The target is the 3'-5' exonuclease domain of ribonuclease D from Jannaschia sp.: HTITTTDELAAYCARAATQPYVTVDTEFLRERTYFAQLCLVQVAMPGTDDTDAVLIDPLAEGLSLEPLYELFRNVNVVKVFHAARQDLEIFFVEGGLVPTPLFDTQVAAMVCGFGDQVGYETLVRRIAKANLDKSSRFTDWSRRPLSDAQKVYALADVTYLREIYEYLSAEL

The starting design is a minibinder of 84 residues: REVLRHLRRGYYTVIVIAAEDAAAVVEELVAETLARHDADVERDPEGDEVRLTSPDAVRVIAIYPFRGPPGEVPVVVVAAVERR

The predicted pose of the binder on its target:
Amino acid sequence: HTITTTDELAAYCARAATQPYVTVDTEFLRERTYFAQLCLVQVAMPGTDDTDAVLIDPLAEGLSLEPLYELFRNVNVVKVFHAARQDLEIFFVEGGLVPTPLFDTQVAAMVCGFGDQVGYETLVRRIAKANLDKSSRFTDWSRRPLSDAQKVYALADVTYLREIYEYLSAEL
Amino acid sequence: REVLRHLRRGYYTVIVIAAEDAAAVVEELVAETLARHDADVERDPEGDEVRLTSPDAVRVIAIYPFRGPPGEVPVVVVAAVERR
């Protein structure tokens, strides 16, 4: 589930490049600096198979994120985020790019009648009919190894997002 | 200012604009939008994200200004979604 080498990342991104979309999220540390430090990237491909969702460890020695950035530039694959502002800033600072095409489910949810600034947990409850455990949300994402609870939380941020995207995009 | 990307996919449009003064670009986009369309303007008091929502909530424009690292030109990302 956790990618720590460039070869693993390239293999995953080659599979993802054949998909109509991927869901993406990040975990980071923001201290008394202008820019957050990227600590984890989560990606999921369409489907319900748990093996299609991965964690990417940008802190791993020698891991290049370039295969991920090529996926982000691939206009045939939509990059789906929920409330994307922080994630976009991180990728712009780290990789000099903005993922495109971009679909922000918080923005789409507003036009689909879910209200302004709806939270991810609300969409998971209303669309995916599940409840998130948020107990790991404000943990130290730079520490290694990540706990099992942190990994479960981080993956849930992209797995439920698949069903949310599919629902919202169909309503547009 | 310079448009770096302009992509439309169905009802979703994304524009990426390089701008030395991202705040000024945000305000120009807000003013241009209000000149053409009725919209409610919502601003994030902690961040600098702006959202413009049509009265019937069928069109939303989200404007995300970003500052890059030192030496990089800031960008403004515009995401527009319209329901049919």

The binder's strands lie across a largely nonpolar site that includes target L88, F92, V98, L102, F103, V107, M110 and V111. Charged target residues also take part, among them R85, D104, D116 and E171. All structures and outcomes here are computational predictions, with binding judged from the modelled interface and never measured. Each candidate is built on and compared with the current lead, initially the starting design. Replacements always refer to the binder.

## Candidate 1: Y11I

Y11I leaves the binder's predicted hold on the target far looser. The loop tyrosine rests against target L172, and with isoleucine no reliable bound arrangement emerges. The shorter, branched side chain may fit this loop poorly.

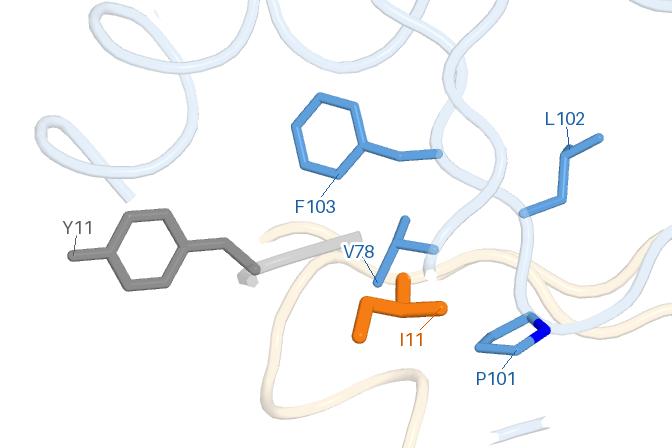
Y11I near target V78, P101, L102 and F103, with the old binder overlaid on the new pose, the old side chain gray, the new one orange and target residues blue. Throughout, dashed lines are the polar contacts of just the one model drawn; some don't hold up in repeat predictions, and the text doesn't count them.

## Candidate 2: Y12V, R51A, A62W

Introducing Y12V, R51A and A62W sharply decreases predicted affinity. In the lead, Y12 contacts target F103 and hydrogen-bonds to the D104 backbone, R51 engages target Q106, M110 and D116, and A62 grazes target V107. The variant cannot be placed with confidence. Lost contacts and crowding by tryptophan are both plausible causes.

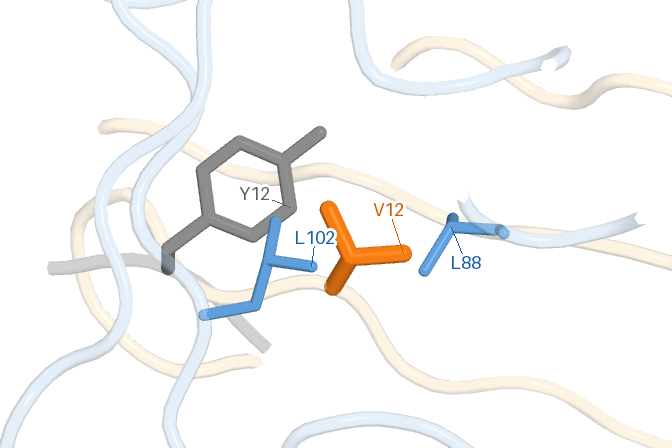
Y12V near target L88 and L102, with the old binder overlaid on the new pose.

## Candidate 3: V58Y

Variant V58Y has lower computed affinity than the current lead. The loop valine only brushes target V111, and the tyrosine variant has no dependable pose. So light a contact does not explain the loss.

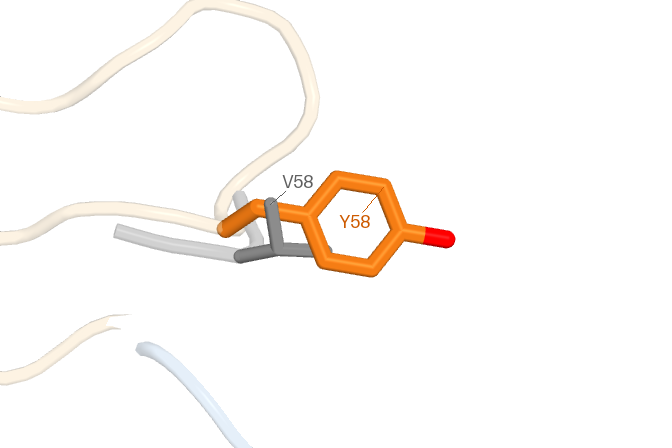
V58Y, with no target residue close enough to be drawn.

## Candidate 4: Y64R

Y64R is predicted to be strongly affinity-reducing. On strand 5, Y64 lies against target R85 and hydrogen-bonds to target D104. Arginine removes the ring and would bring a positive charge beside R85, which may be why no convincing complex forms.

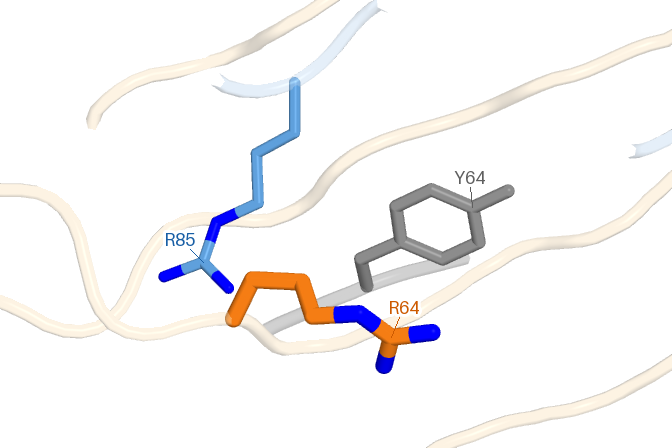
Y64R beside target R85, with the old binder overlaid on the new pose.

## Candidate 5: F66R

Per the model, F66R probably leaves recognition of the target intact. F66 on strand 5 contacts target R85, L88 and E89, whereas arginine lies along E89 and F92. The binder shifts, and its Y12 hydrogen bond moves from the backbone of target D104 to that of L102. These exchanges appear to balance, and the lead is unchanged.

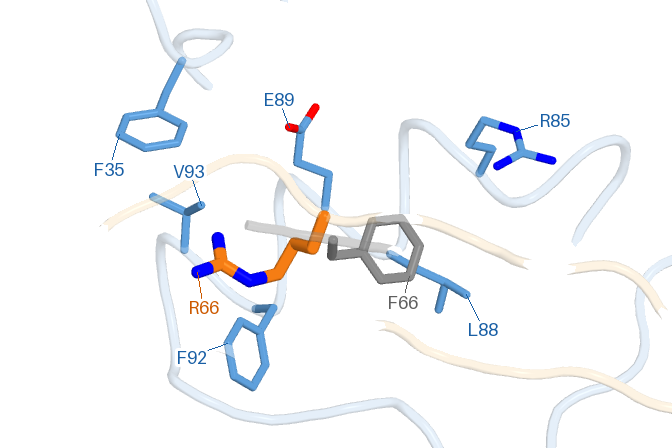
F66R among target F35, R85, L88, E89, F92 and V93.

## Candidate 6: V81L

With V81L in place, predicted binding falls steeply. V81 on strand 6 nestles among target V107, V111 and L172, and the leucine variant finds no reliable pose. Both side chains are nonpolar, so the likely problem is shape: leucine reaches farther and lacks the beta branching that suits a strand.

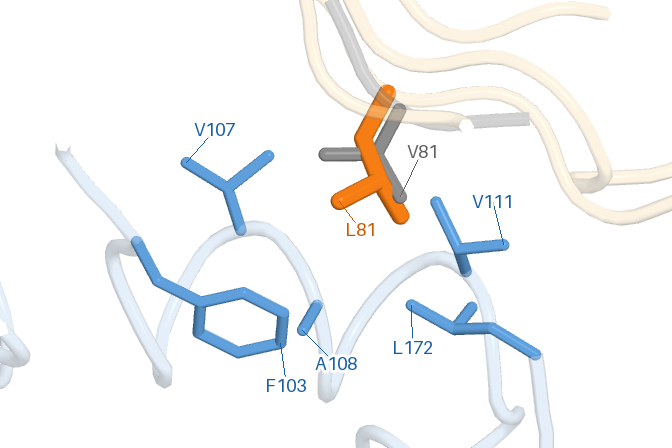
V81L among target F103, V107, A108, V111 and L172.

## Candidate 7: R9F

R9F loosens the modelled hold on the target. R9 on strand 1 touches target V78, but with phenylalanine the binder's placement becomes uncertain. The contacts offer no clear reason.

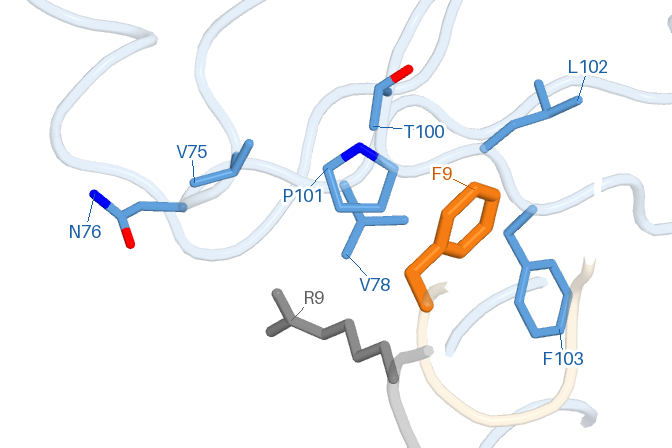
R9F near target V75, N76, V78 and T100 to F103.

## Candidate 8: L7A, P70F, V75F

Introducing L7A, P70F and V75F leaves predicted affinity about the same. In a shifted pose, binder position 7 leaves target T100 and P101 for L172, while binder E2 and L4 take over the vacated contacts. Binder F75 keeps target F92 and adds V98, and position 70 has no steady partner before or after. Losses, including the bond from binder R51 to target Q106, may offset the gains. None of the replacements is kept.

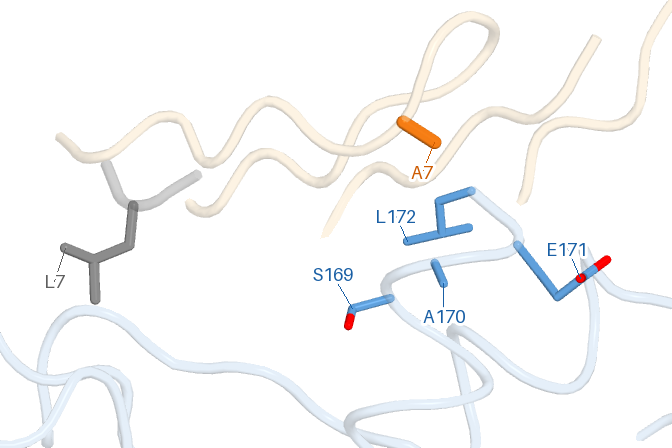
L7A near target S169 to L172, with the old binder overlaid on the new pose.

## Candidate 9: F66L

Variant F66L shows greatly increased computed affinity and becomes the current lead. Leucine keeps target L88 and E89 and trades R85 for F92, while the backbone of neighbouring binder R67 gains a hydrogen bond to E89. The smaller aliphatic side chain may fit this helical surface more closely, letting the backbone approach.

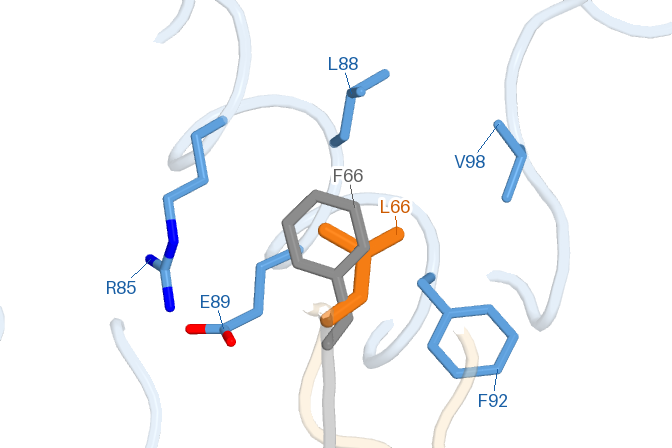
F66L among target R85, L88, E89, F92 and V98.

## Candidate 10: V16L

The model classes V16L as affinity-reducing. Either residue on strand 2 contacts target V98, and binder H6 even gains contacts with target V78, P101 and L102. The contacts therefore do not explain the decline, although valine's preference for strands may matter.

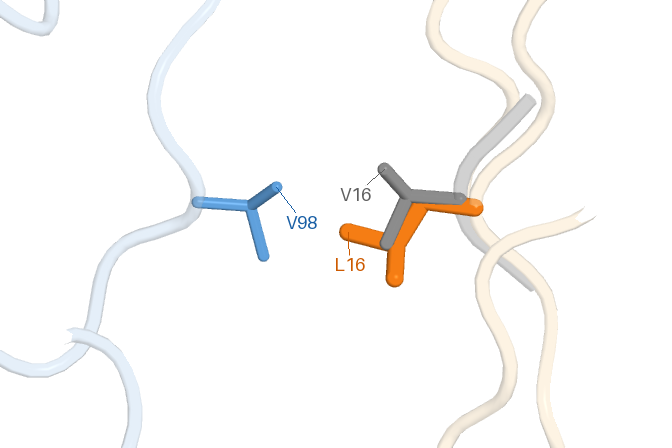
V16L beside target V98.

## Candidate 11: H6V, Y12L, R59L

Per the model, combining H6V, Y12L and R59L probably impairs recognition. L12 loses the tyrosine's contacts with target F103 and D104, and the binder shifts so that Y11 takes them up, while V16 leaves target V98. Position 6 still lacks a steady partner, and position 59 still skims target V111. Losing the ring at 12 is a plausible cause, though it is not tested alone.

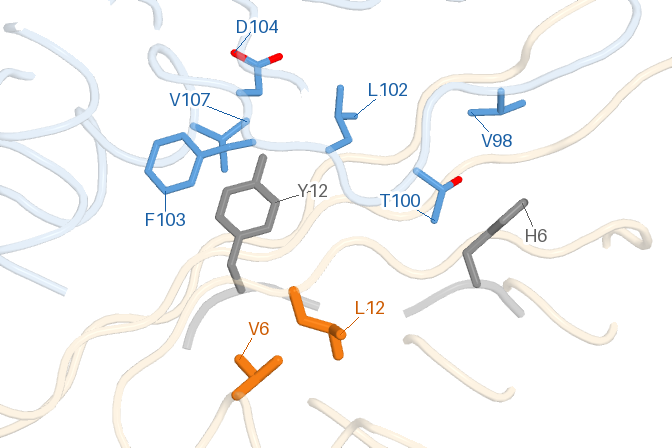
Y12L and H6V with target V98, T100, L102, F103, D104 and V107.

## Candidate 12: L7H

With L7H in place, predicted binding rises, and H7 joins L66 in the current lead. L7 on strand 1 has no steady target contact once F66L is present, whereas histidine touches target T100 and hydrogen-bonds to it. A polar ring plausibly suits threonine, which offers both a hydroxyl and a methyl group. Binder D48 and R51 also gain packing against target R85 and M110, respectively.

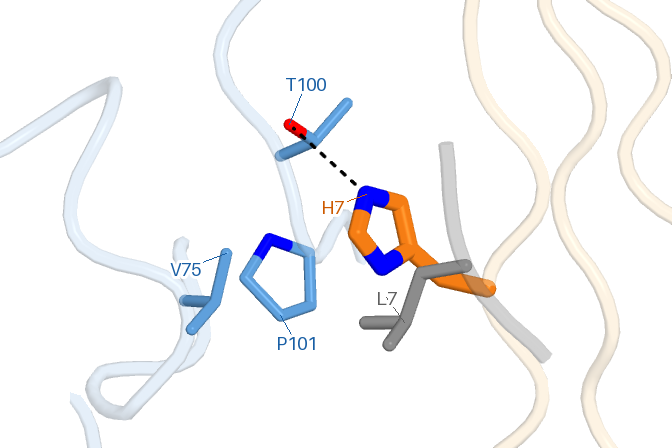
L7H near target V75, T100 and P101.

## Candidate 13: D48Q, Y64R, R83L

Together, D48Q, Y64R and R83L leave the predicted hold far looser, with no trustworthy pose. Binder D48 and R83 form salt bridges in the lead with target R85 and E171, respectively, and Y64 contacts target R85, L88 and D104. Y64R is damaging by itself in the starting design and may suffice here, but removing the salt bridges could add to the loss.

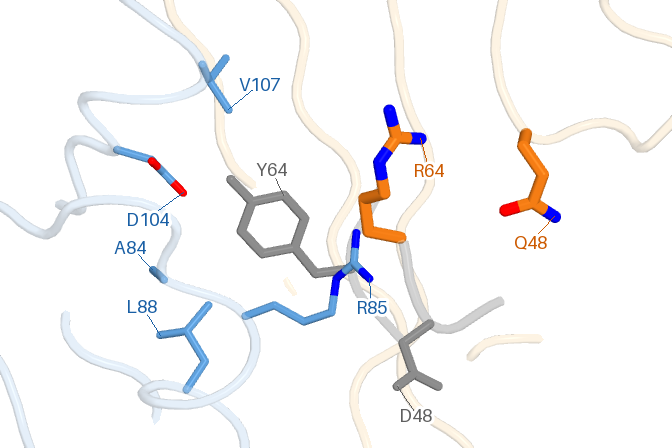
Y64R and D48Q with target A84, R85, L88, D104 and V107.

## Candidate 14: Y64L, P74I, V75S

Introducing Y64L, P74I and V75S greatly decreases modelled affinity. L64 retains target R85 but loses L88 and the hydrogen bond to D104. Binder S75 gives up target F92, which I74 now contacts in a shifted pose. Poorer nonpolar packing at both 64 and 75 may contribute, but their shares cannot be separated.

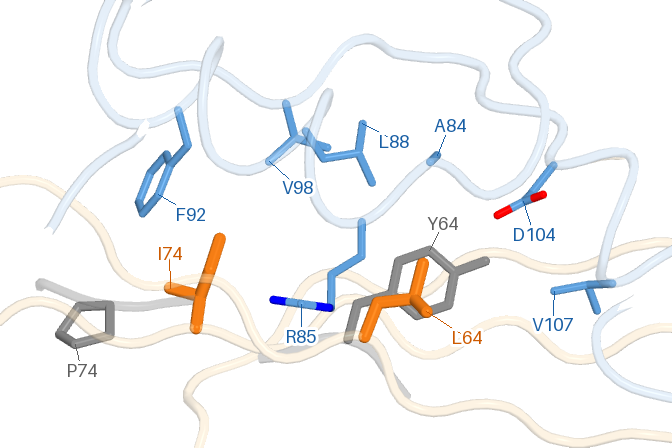
Y64L and P74I with target R85, L88, F92, V98 and D104.

## Candidate 15: H7Y

Variant H7Y roughly matches the current lead in computed affinity and is not kept. Tyrosine spreads over target V75, T100 and P101 but lacks histidine's hydrogen bond, and binder Y12 loses its bond to target D104. Broader packing may compensate for these losses.

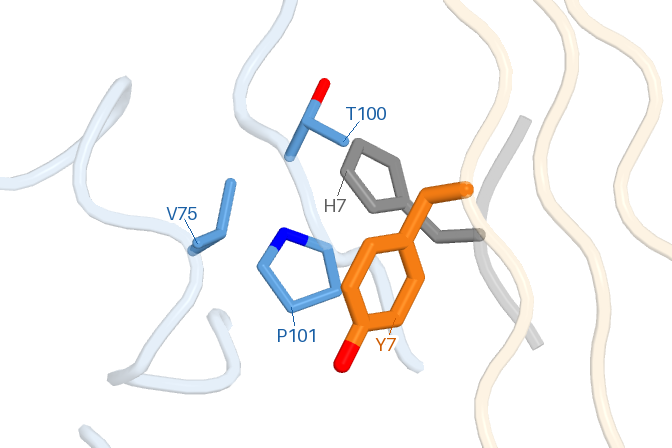
H7Y near target V75, T100 and P101.

## Candidate 16: Y12F, T33F, R51T

The combination of Y12F, T33F and R51T is predicted to be affinity-reducing. F12 contacts target F103, D104 and V107 but makes no hydrogen bond to the D104 backbone. T51 keeps target M110 and loses D116 and Q117, while position 33, on the binder's helix, makes no steady contact either way. The missing polar interactions may account for the decline.

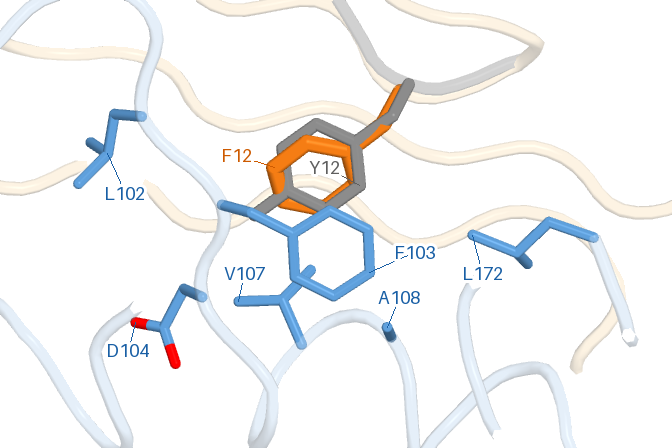
Y12F among target L102, F103, D104, V107, A108 and L172.

## Candidate 17: R51T

Per the model, R51T alone probably leaves recognition intact, and the lead keeps R51. Threonine still touches target M110 but gives up the salt bridge to D116 and the hydrogen bond to Q117. Binder Y12 now bonds to the backbone of target L102 and F103 instead of D104. The arginine's polar contacts seem dispensable, which points to Y12F, T33F or a combined effect in the previous candidate.

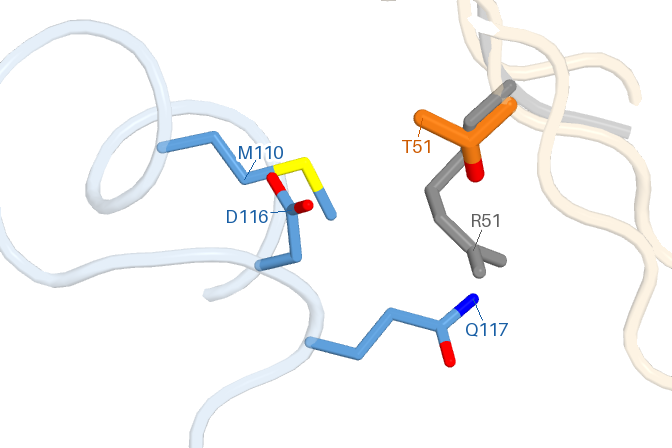
R51T near target M110, D116 and Q117.

## Candidate 18: R9F

With R9F in a lead that now carries L66 and H7, predicted binding stays level, and the replacement is not kept. Position 9 moves from target V78 to L102 and F103, a reasonable setting for a ring, but binder D48 loses its salt bridge to target R85. The contrast with candidate 7 suggests that a replacement's effect depends on the rest of the interface.

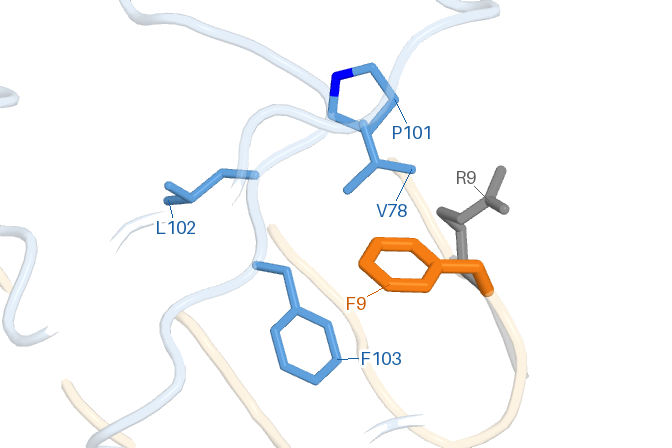
R9F near target V78, P101, L102 and F103.

## Candidate 19: Y11G, V60A, A62V

Together, Y11G, V60A and A62V make the predicted hold far tighter, and all are kept. On strand 5, A60 retains target M110 but releases V107 and V111, while V62 adds M110 to its contact with V107. G11 only grazes target L172, and neighbouring binder Y12 gains packing against target D104 and V107. Glycine's flexibility, which isoleucine at 11 lacks, and the redistributed bulk on strand 5 may let Y12 settle more closely. No single replacement can be given the credit.

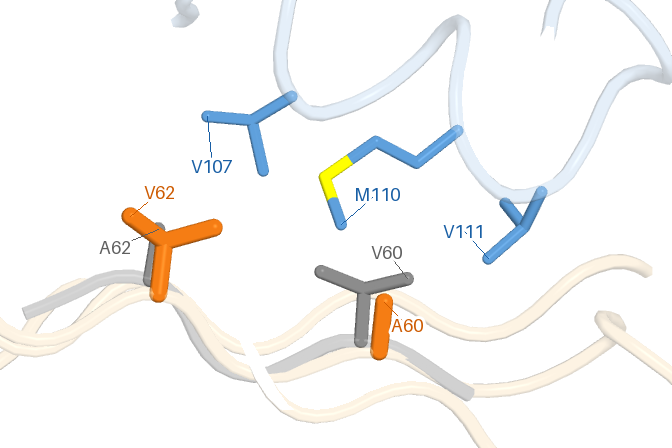
V60A and A62V against target V107, M110 and V111.

## Final design and site preferences

The best design carries L7H, Y11G, V60A, A62V and F66L and is predicted to bind far better than the start: REVLRHHRRGGYTVIVIAAEDAAAVVEELVAETLARHDADVERDPEGDEVRLTSPDAVRAIVIYPLRGPPGEVPVVVVAAVERR

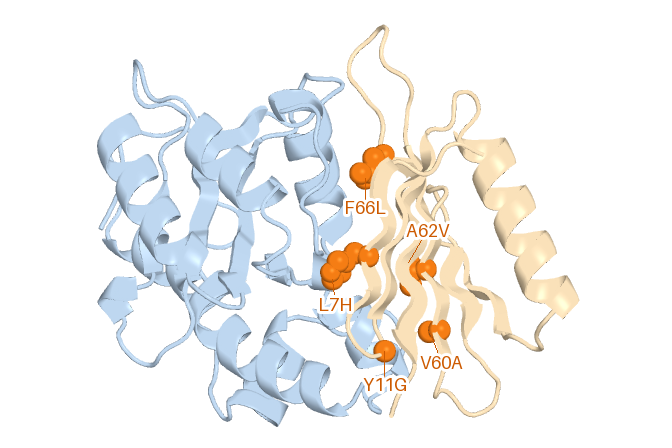
The final complex, with the target pale blue, the binder pale orange and side chains that differ from the start as orange spheres.

The predictions favor tyrosines at binder positions 12 and 64. In the final design, Y12 lies among target F103, V107, A108 and L172 and hydrogen-bonds to the D104 backbone, while Y64 covers target R85 and L88. Every candidate replacing either fares worse, although only Y64R is tested alone.

Around these rings, the model prefers modest aliphatic side chains: leucine at 66 against target L88 and F92, valine at 16 against V98, and valine at 81 against V107 and V111. Binder G11, A60 and V62 are favored as a set. Position 7 suits histidine or tyrosine near target T100 and P101, while positions 9 and 51 tolerate some change, at least in the lead carrying L66 and H7. The predictions argue against lengthening the valines at 16 and 81, placing isoleucine at 11 or tyrosine at 58, and setting arginine at 64 beside target R85.